The target was profilin from Streptomycetaceae.

Target sequence: MSWEPSCEGIVQSTPGVDAVFLADLSGSLYGTSDAAHWHPSPQETKEIVQTVRDPEATPRLAVQGENYALTARQDDTVIGKKDDKAIVAVATNKIVIVARVDENAAPQALRKLQTYAAENAS

Starting minibinder sequence: SLTDVRVRVGEYWMVTLQLKEIKDGEGKPIARIKVLLENEKTGKTRTYYAYTPPSDAEKTLREVAEIAAENVRPFVQ

Backbone model:
Amino acid sequence: MSWEPSCEGIVQSTPGVDAVFLADLSGSLYGTSDAAHWHPSPQETKEIVQTVRDPEATPRLAVQGENYALTARQDDTVIGKKDDKAIVAVATNKIVIVARVDENAAPQALRKLQTYAAENAS
Amino acid sequence: SLTDVRVRVGEYWMVTLQLKEIKDGEGKPIARIKVLLENEKTGKTRTYYAYTPPSDAEKTLREVAEIAAENVRPFVQ
């Protein structure tokens, strides 16, 4: 099963999303739409999962060394901001989906990622 | 928390706002505003968190409290 077409499909179908990666909750990367610019380390992924799932943990949202300041969380989702871009992450009990988006598109992108996660978590 | 704000909204909603300063993974301080919405008739709850620089914390807390007092709808959808 190839996960890179799924990442590319989300980018192409979701306005304002310019990159997506999928990983398991241990930090193993399943795929990315942009291997050059949206490729997390396993540790970066683990810290994103922790930030999404635990409001009491020290938050850290970073991909390829670029830090995003946490701005909002609800349930198993987070939004972070860096300049005019945002990171949007959604976790299920098995996977995490993480997108880089235009800042003003973050709420809409979050809803799309939540729908994708719900349809593909089983 | 010392900055708990509780506001009754409409007939059945109680909104609690809690401000806490935390540090991110780089050690920078950030303000966390926890918004807890409780429907006193049904017992349902929803929780939302907003994060802002500490210098904006009091302003943001006041703005969220005013929005909650005027309309709980933005926090339950």

Every structure and outcome here reflects a computer prediction of the interface, and none was measured in a lab.

## Variant 1: D24->H

So here's the deal with the binder's D24->H mutation: it was predicted to improve binding, and it became the baseline. On strand 2, aspartate and histidine alike only grazed the target's T58 and P59. Elsewhere, the binder's I22 and G25 let go of P59, while its Y51, N71 and P74 gained contacts with the target's R73, T71 and I79, respectively. Perhaps removing the negative charge let the binder settle differently.

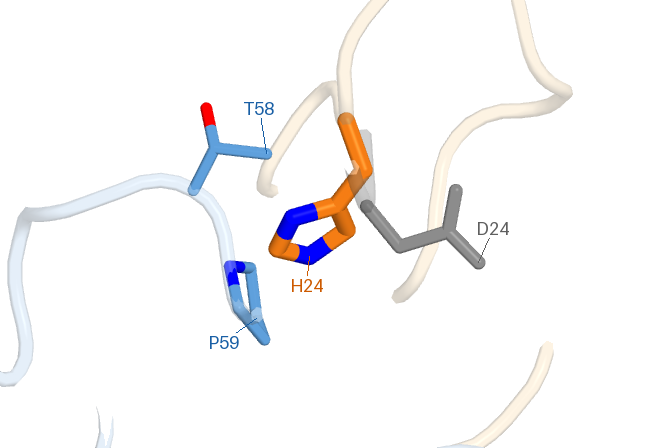
D24->H, with the old side chain in gray, the new one in orange, and the target's T58 and P59 in blue. Only one of the repeated predictions is pictured each time, with dashes for its possible hydrogen bonds; the text follows the consensus of the predictions, so the two can differ.

## Variant 2: P74->M

In silico, P74->M lowered affinity sharply, so the baseline stood. The proline, in helix 2, had rested against the target's I79, A106 and P107. Methionine found no lasting partner, and the binder's neighboring F75 lost touch with the target's A72 and R73. Both side chains are nonpolar, so this patch probably needed proline's compact, rigid shape.

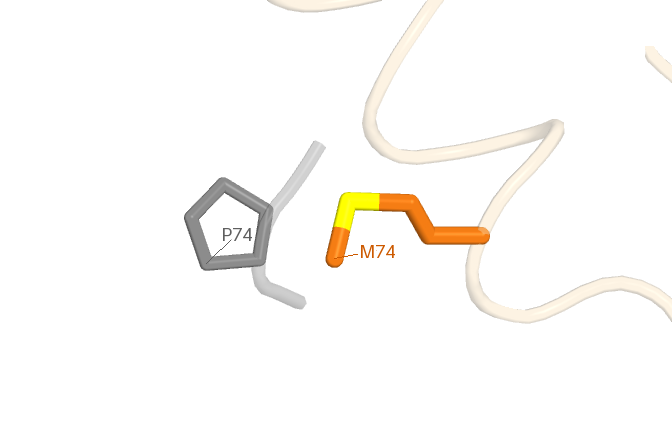
P74->M, with the old binder overlaid on the new pose and no target residue near enough to draw.

## Variant 3: N71->L

One would have expected the N71->L variant to bind far more weakly than the baseline, and it was dropped. The asparagine, also in helix 2, had packed against the target's T71 and hydrogen-bonded to its backbone. Leucine held no stable contact, and the binder shifted. Leucine is similar in size but has no amide, which suggests that the polar group mattered.

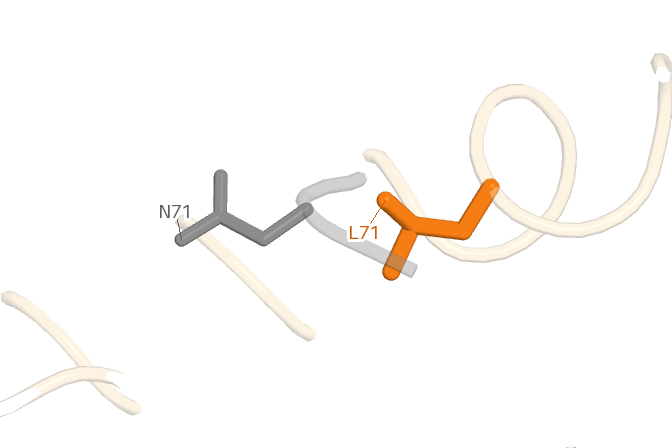
N71->L, with the old binder placed on the new pose and no target residue within drawing range.

## Variant 4: Y49->V

Put simply, Y49->V made the modelled binder stick much less tightly, and tyrosine stayed. On strand 4, Y49 had lain against the target's R73 and paired with it backbone to backbone. With valine, the binder could not be placed reliably. Valine can make the same backbone bond, so the missing ring was the likelier problem.

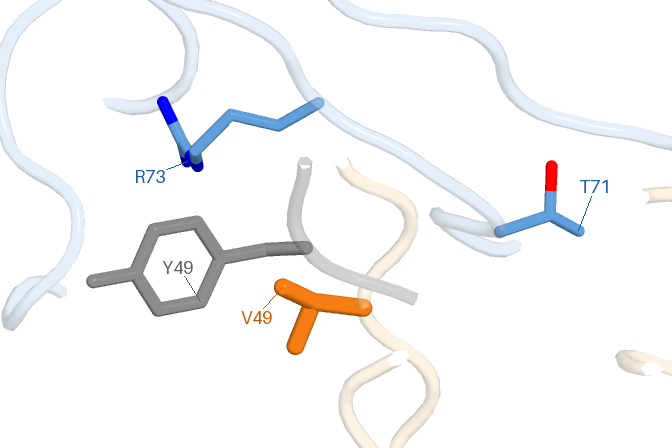
Y49->V, with the variant overlaid on the earlier pose beside the target's T71 and R73.

## Variant 5: Y48->V

The verdict on Y48->V was improved predicted affinity, and valine joined H24 in the baseline. Both the old and new side chains on strand 4 leaned on the target's Q74, and the binder's R46 now gained a hydrogen bond to that glutamine. The smaller residue may have preserved the useful packing while relieving crowding.

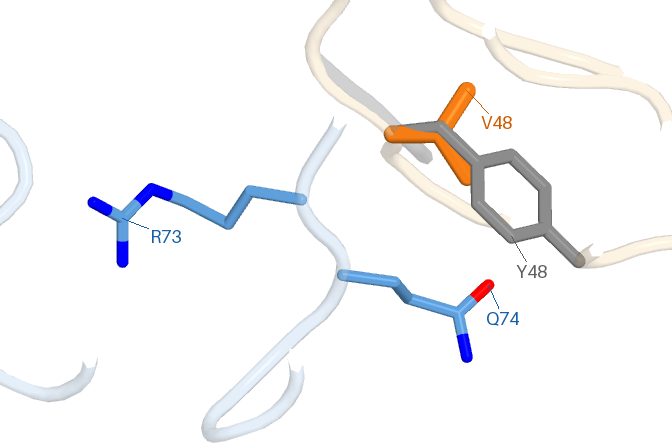
Y48->V beside the target's R73 and Q74.

## Variant 6: F75->Y

Here's the deal with F75->Y: it was predicted to bind far worse, and it was discarded. From helix 2, phenylalanine had nestled among the target's A72, R73, Q74, T77, I79 and L110. Tyrosine kept none of this, the binder moved, and its P74 left the target's I79 and P107. The added hydroxyl probably found neither room nor a partner in that pocket.

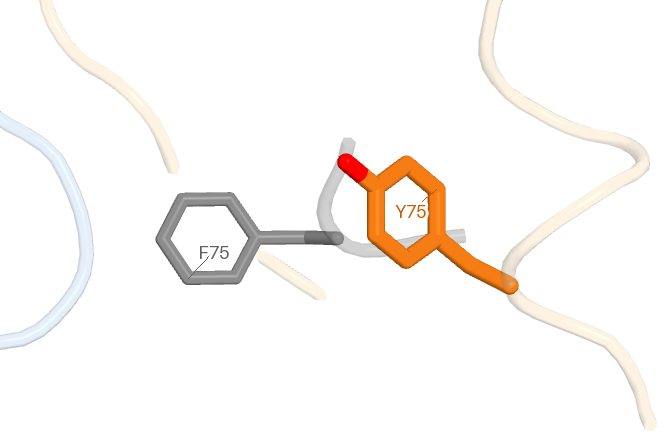
F75->Y, with the old binder superimposed on the new pose and no target residue close enough to show.

## Variant 7: H24->D

In silico, the reversal H24->D cut affinity steeply, so histidine remained. In this baseline it had packed against the target's T58 and P59, which aspartate only brushed. The binder's I22 and G25 regained contacts with P59, but its K20 lost a salt bridge to the target's E56, and its P74 came off the target's I79 and P107. Position 24 seemed to influence how the whole binder sat.

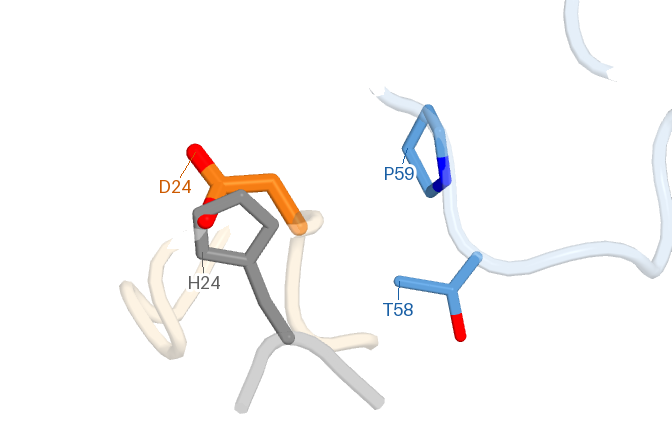
H24->D next to the target's T58 and P59.

## Variant 8: Y49->E

One would have expected much weaker binding from Y49->E, and the baseline was unchanged. Glutamate kept the backbone bond and packing with the target's R73, and even added a salt bridge to it. However, the binder's K20 lost its bridge to the target's E56, and its Q77 lost a hydrogen bond to the target's R111. As with valine, the lesson seemed to be that the aromatic ring was hard to replace.

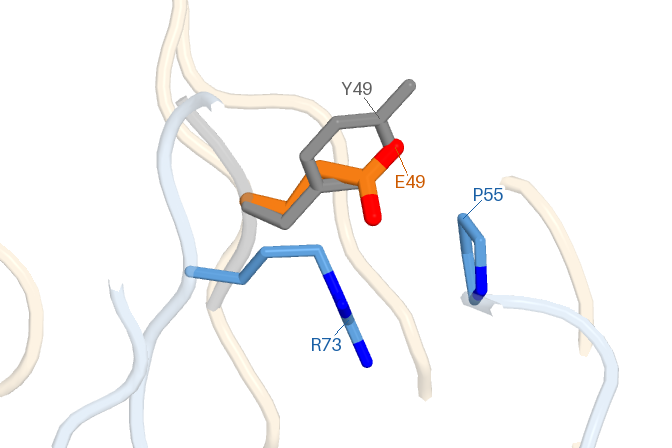
Y49->E with the target's P55 and R73.

## Variant 9: V76->F

Put simply, V76->F was predicted to make the binder stick more tightly, and it was carried forward with H24 and V48. Valine, in helix 2, had made no lasting contact, and phenylalanine only skimmed the target's Q74. Meanwhile, the binder's I22 and G25 engaged the target's P59, and its Y49 reached the target's P55. The benefit may have been indirect, with the larger ring adjusting how the helix sat.

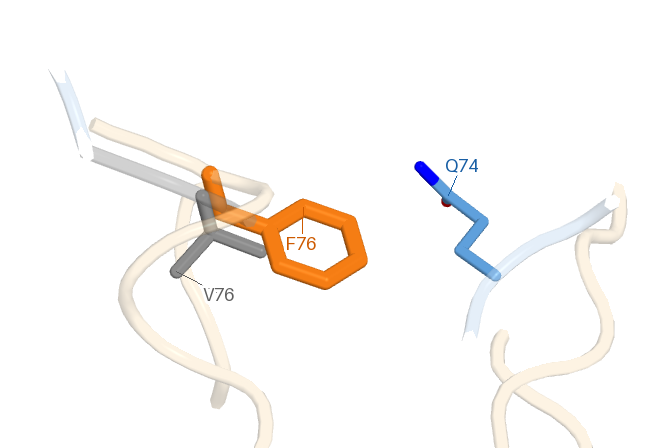
V76->F near the target's Q74.

## Variant 10: F75->Y

On the new baseline, the verdict on F75->Y was greatly diminished computed affinity, so phenylalanine stayed. Tyrosine again gave up the whole pocket, including the target's I79 and L110, and the binder's N71 and P74 lost contacts too. Seeing this in two backgrounds strengthened the inference that the site disfavored a hydroxyl.

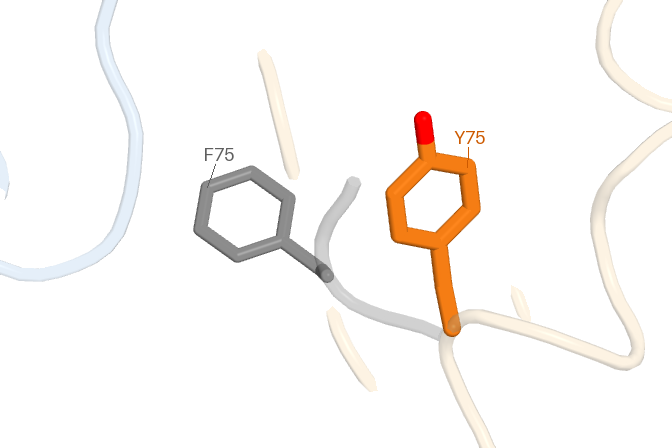
F75->Y, with the old binder overlaid on the new pose and no target residue near enough to appear.

## Variant 11: V48->Y

So here's the deal with going back through V48->Y: predicted binding was far worse, and valine was kept. Either residue packed against the target's Q74, but with tyrosine the binder's R46 lost its hydrogen bond to Q74. That mirrored the earlier swap and fit the idea of crowding, although so small a change in contacts hardly explained so large a drop.

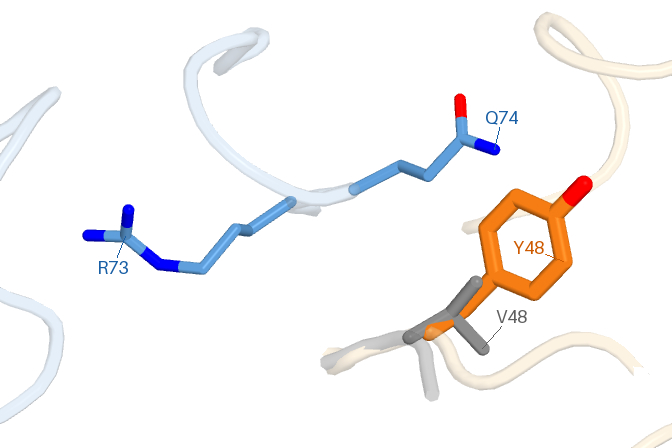
V48->Y alongside the target's R73 and Q74.

## Variant 12: H24->D

In silico, H24->D, now with F76 present, again lowered affinity greatly and was set aside. Histidine had rested on the target's P59 and hydrogen-bonded to the backbone of its L70. Aspartate hardly reached the target's T58 and P59, and the binder's N71 and P74 lost contacts. Histidine offers a flat ring and can donate a hydrogen bond, while charged aspartate does neither, which may explain the preference.

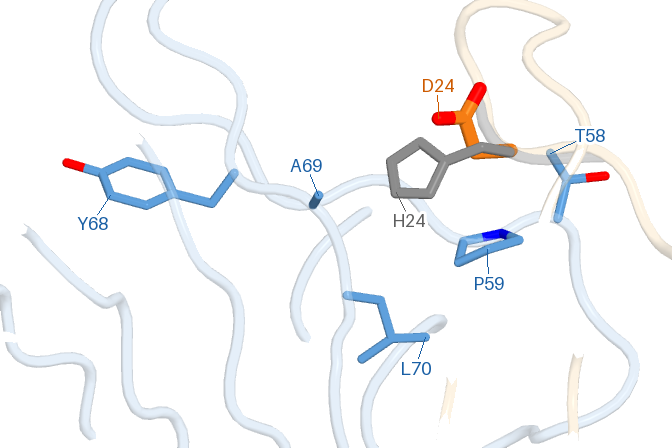
H24->D among the target's T58, P59, Y68, A69 and L70.

## Variant 13: T47->I

One would have expected the T47->I variant to bind about as tightly as the baseline, which was left as it was. Both threonine and isoleucine on strand 4 made only glancing contact with the target's Q74. Extra hydrophobic surface presumably had little to press against there.

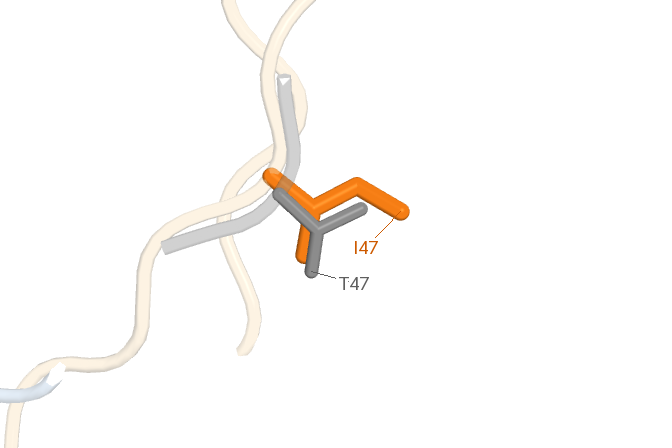
T47->I, with no target residue close enough to draw.

## Variant 14: A50->I

Put simply, A50->I left the binder with a much looser predicted grip, and alanine stayed. On strand 4, alanine had just brushed the target's T71 and A72. Isoleucine packed against A72, but the binder's N71 and Q77 lost their hydrogen bonds to the target's T71 and R111. The added bulk may have wedged helix 2 away from the target.

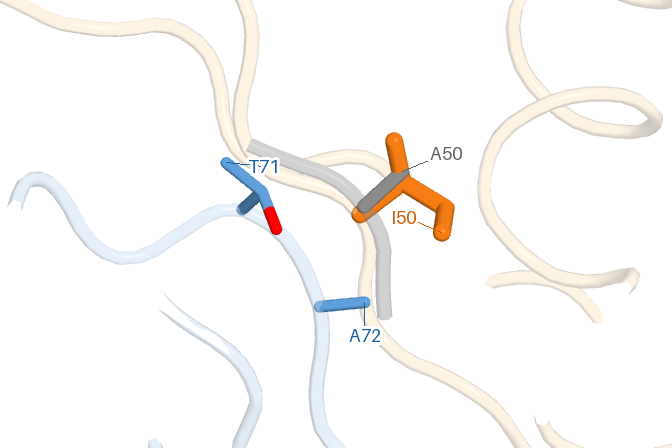
A50->I beside the target's T71 and A72.

## Variant 15: R46->M

The verdict on R46->M was roughly unchanged predicted affinity, and the baseline kept arginine. Methionine traded this strand 4 residue's hydrogen bond to the target's Q74 for a faint touch. That bond apparently contributed little, so it was unlikely to be the main reason valine had helped at binder position 48.

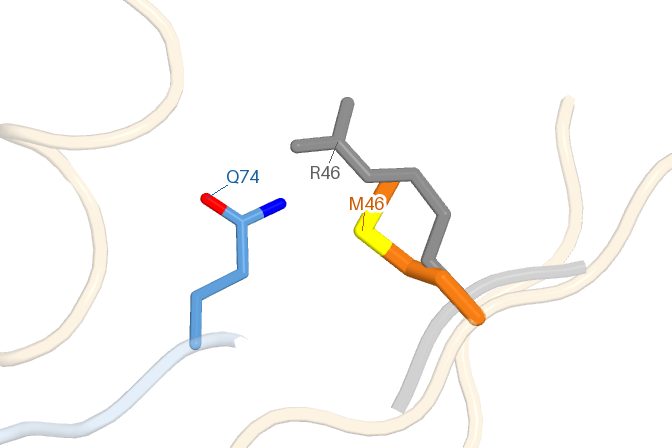
R46->M near the target's Q74.

## Variant 16: R46->E

And here's the deal with R46->E: it too was predicted to bind about the same, and it was not adopted. Glutamate also lost the hydrogen bond and merely grazed the target's Q74. With positive, neutral and negative side chains faring alike, charge seemed unimportant here.

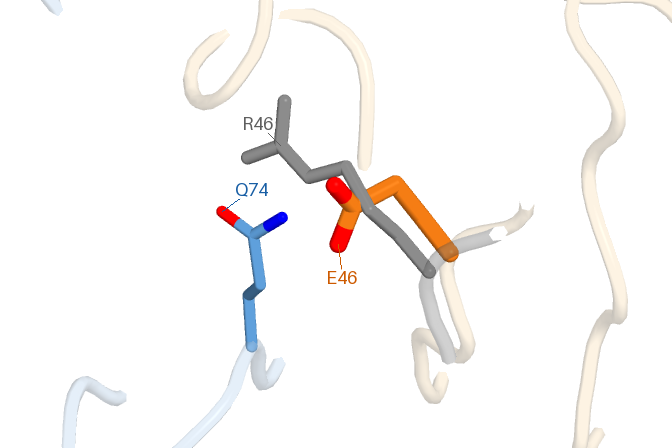
R46->E next to the target's Q74.

## Variant 17: Y51->W

In silico, Y51->W reduced affinity severely, so tyrosine was retained. From strand 4, it had covered the target's L70, T71 and A72, paired with the T71 backbone, and hydrogen-bonded to the target's R73. Tryptophan yielded no dependable placement of the binder. Its larger ring system may not have fit, or the hydroxyl may have been missed; this variant could not separate the two.

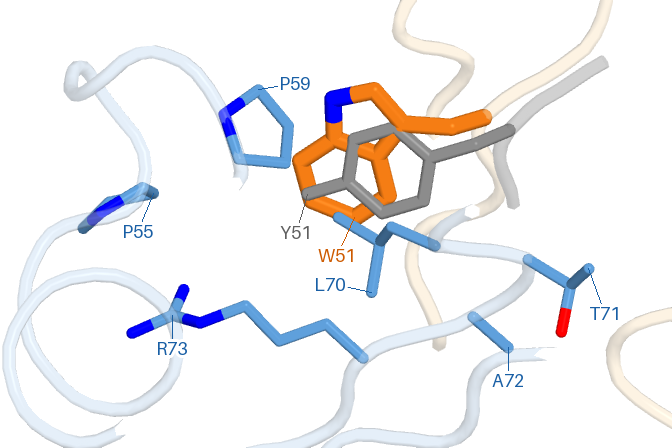
Y51->W with the target's P55, P59, L70, T71, A72 and R73.

## Variant 18: F76->I

One would have expected F76->I to bind more weakly than the baseline, and phenylalanine stayed. Its light touch on the target's Q74 disappeared with isoleucine. Both valine and isoleucine had now fared worse at this helix position, perhaps because side chains that branch near the backbone reach less far and suit helices less well.

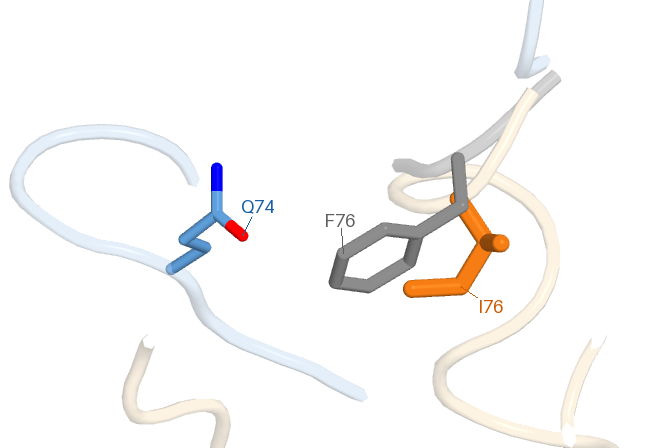
F76->I near the target's Q74.

## What the predictions favored

The best design overall combined D24->H, Y48->V and V76->F. It was predicted to bind far better than the starting design, with a confidently modelled interface.

Final sequence: SLTDVRVRVGEYWMVTLQLKEIKHGEGKPIARIKVLLENEKTGKTRTVYAYTPPSDAEKTLREVAEIAAENVRPFFQ

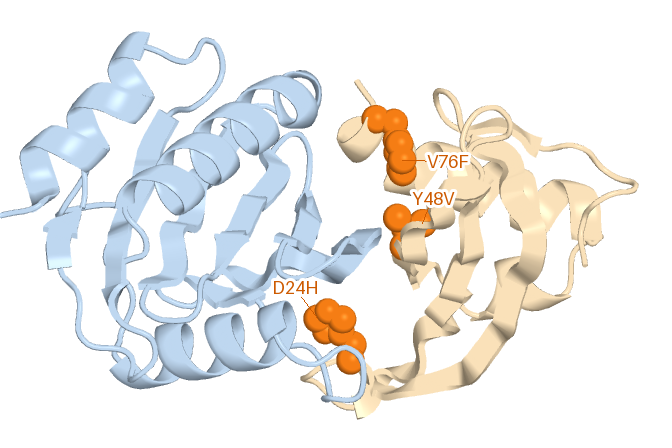
The whole final complex, with the target in pale blue, the binder in pale orange, and the side chains changed from the start as orange spheres.

The predictions favored a binder whose strand 4 paired with the target's backbone at T71 and R73, through tyrosines at binder positions 51 and 49. Beside those rings, smaller was better: valine over tyrosine at 48, and alanine over isoleucine at 50. Positions 46 and 47 tolerated the mutations tried.

On helix 2, they favored F75 in the pocket lined by the target's I79 and L110, a compact P74 against the target's I79 and P107, and a polar N71 bonded to the backbone of the target's T71. Phenylalanine was preferred at binder position 76 despite little direct contact. On strand 2, H24 linked the target's P59 and L70. The binder's K20 and R32 also formed salt bridges with the target's E56, though neither was mutated.

The changes to avoid, by these predictions, were an acidic residue at binder position 24 or 49, valine at 49, tryptophan at 51, extra bulk at 48 or 50, leucine at 71, methionine at 74, a hydroxyl on the ring at 75, and valine or isoleucine at 76.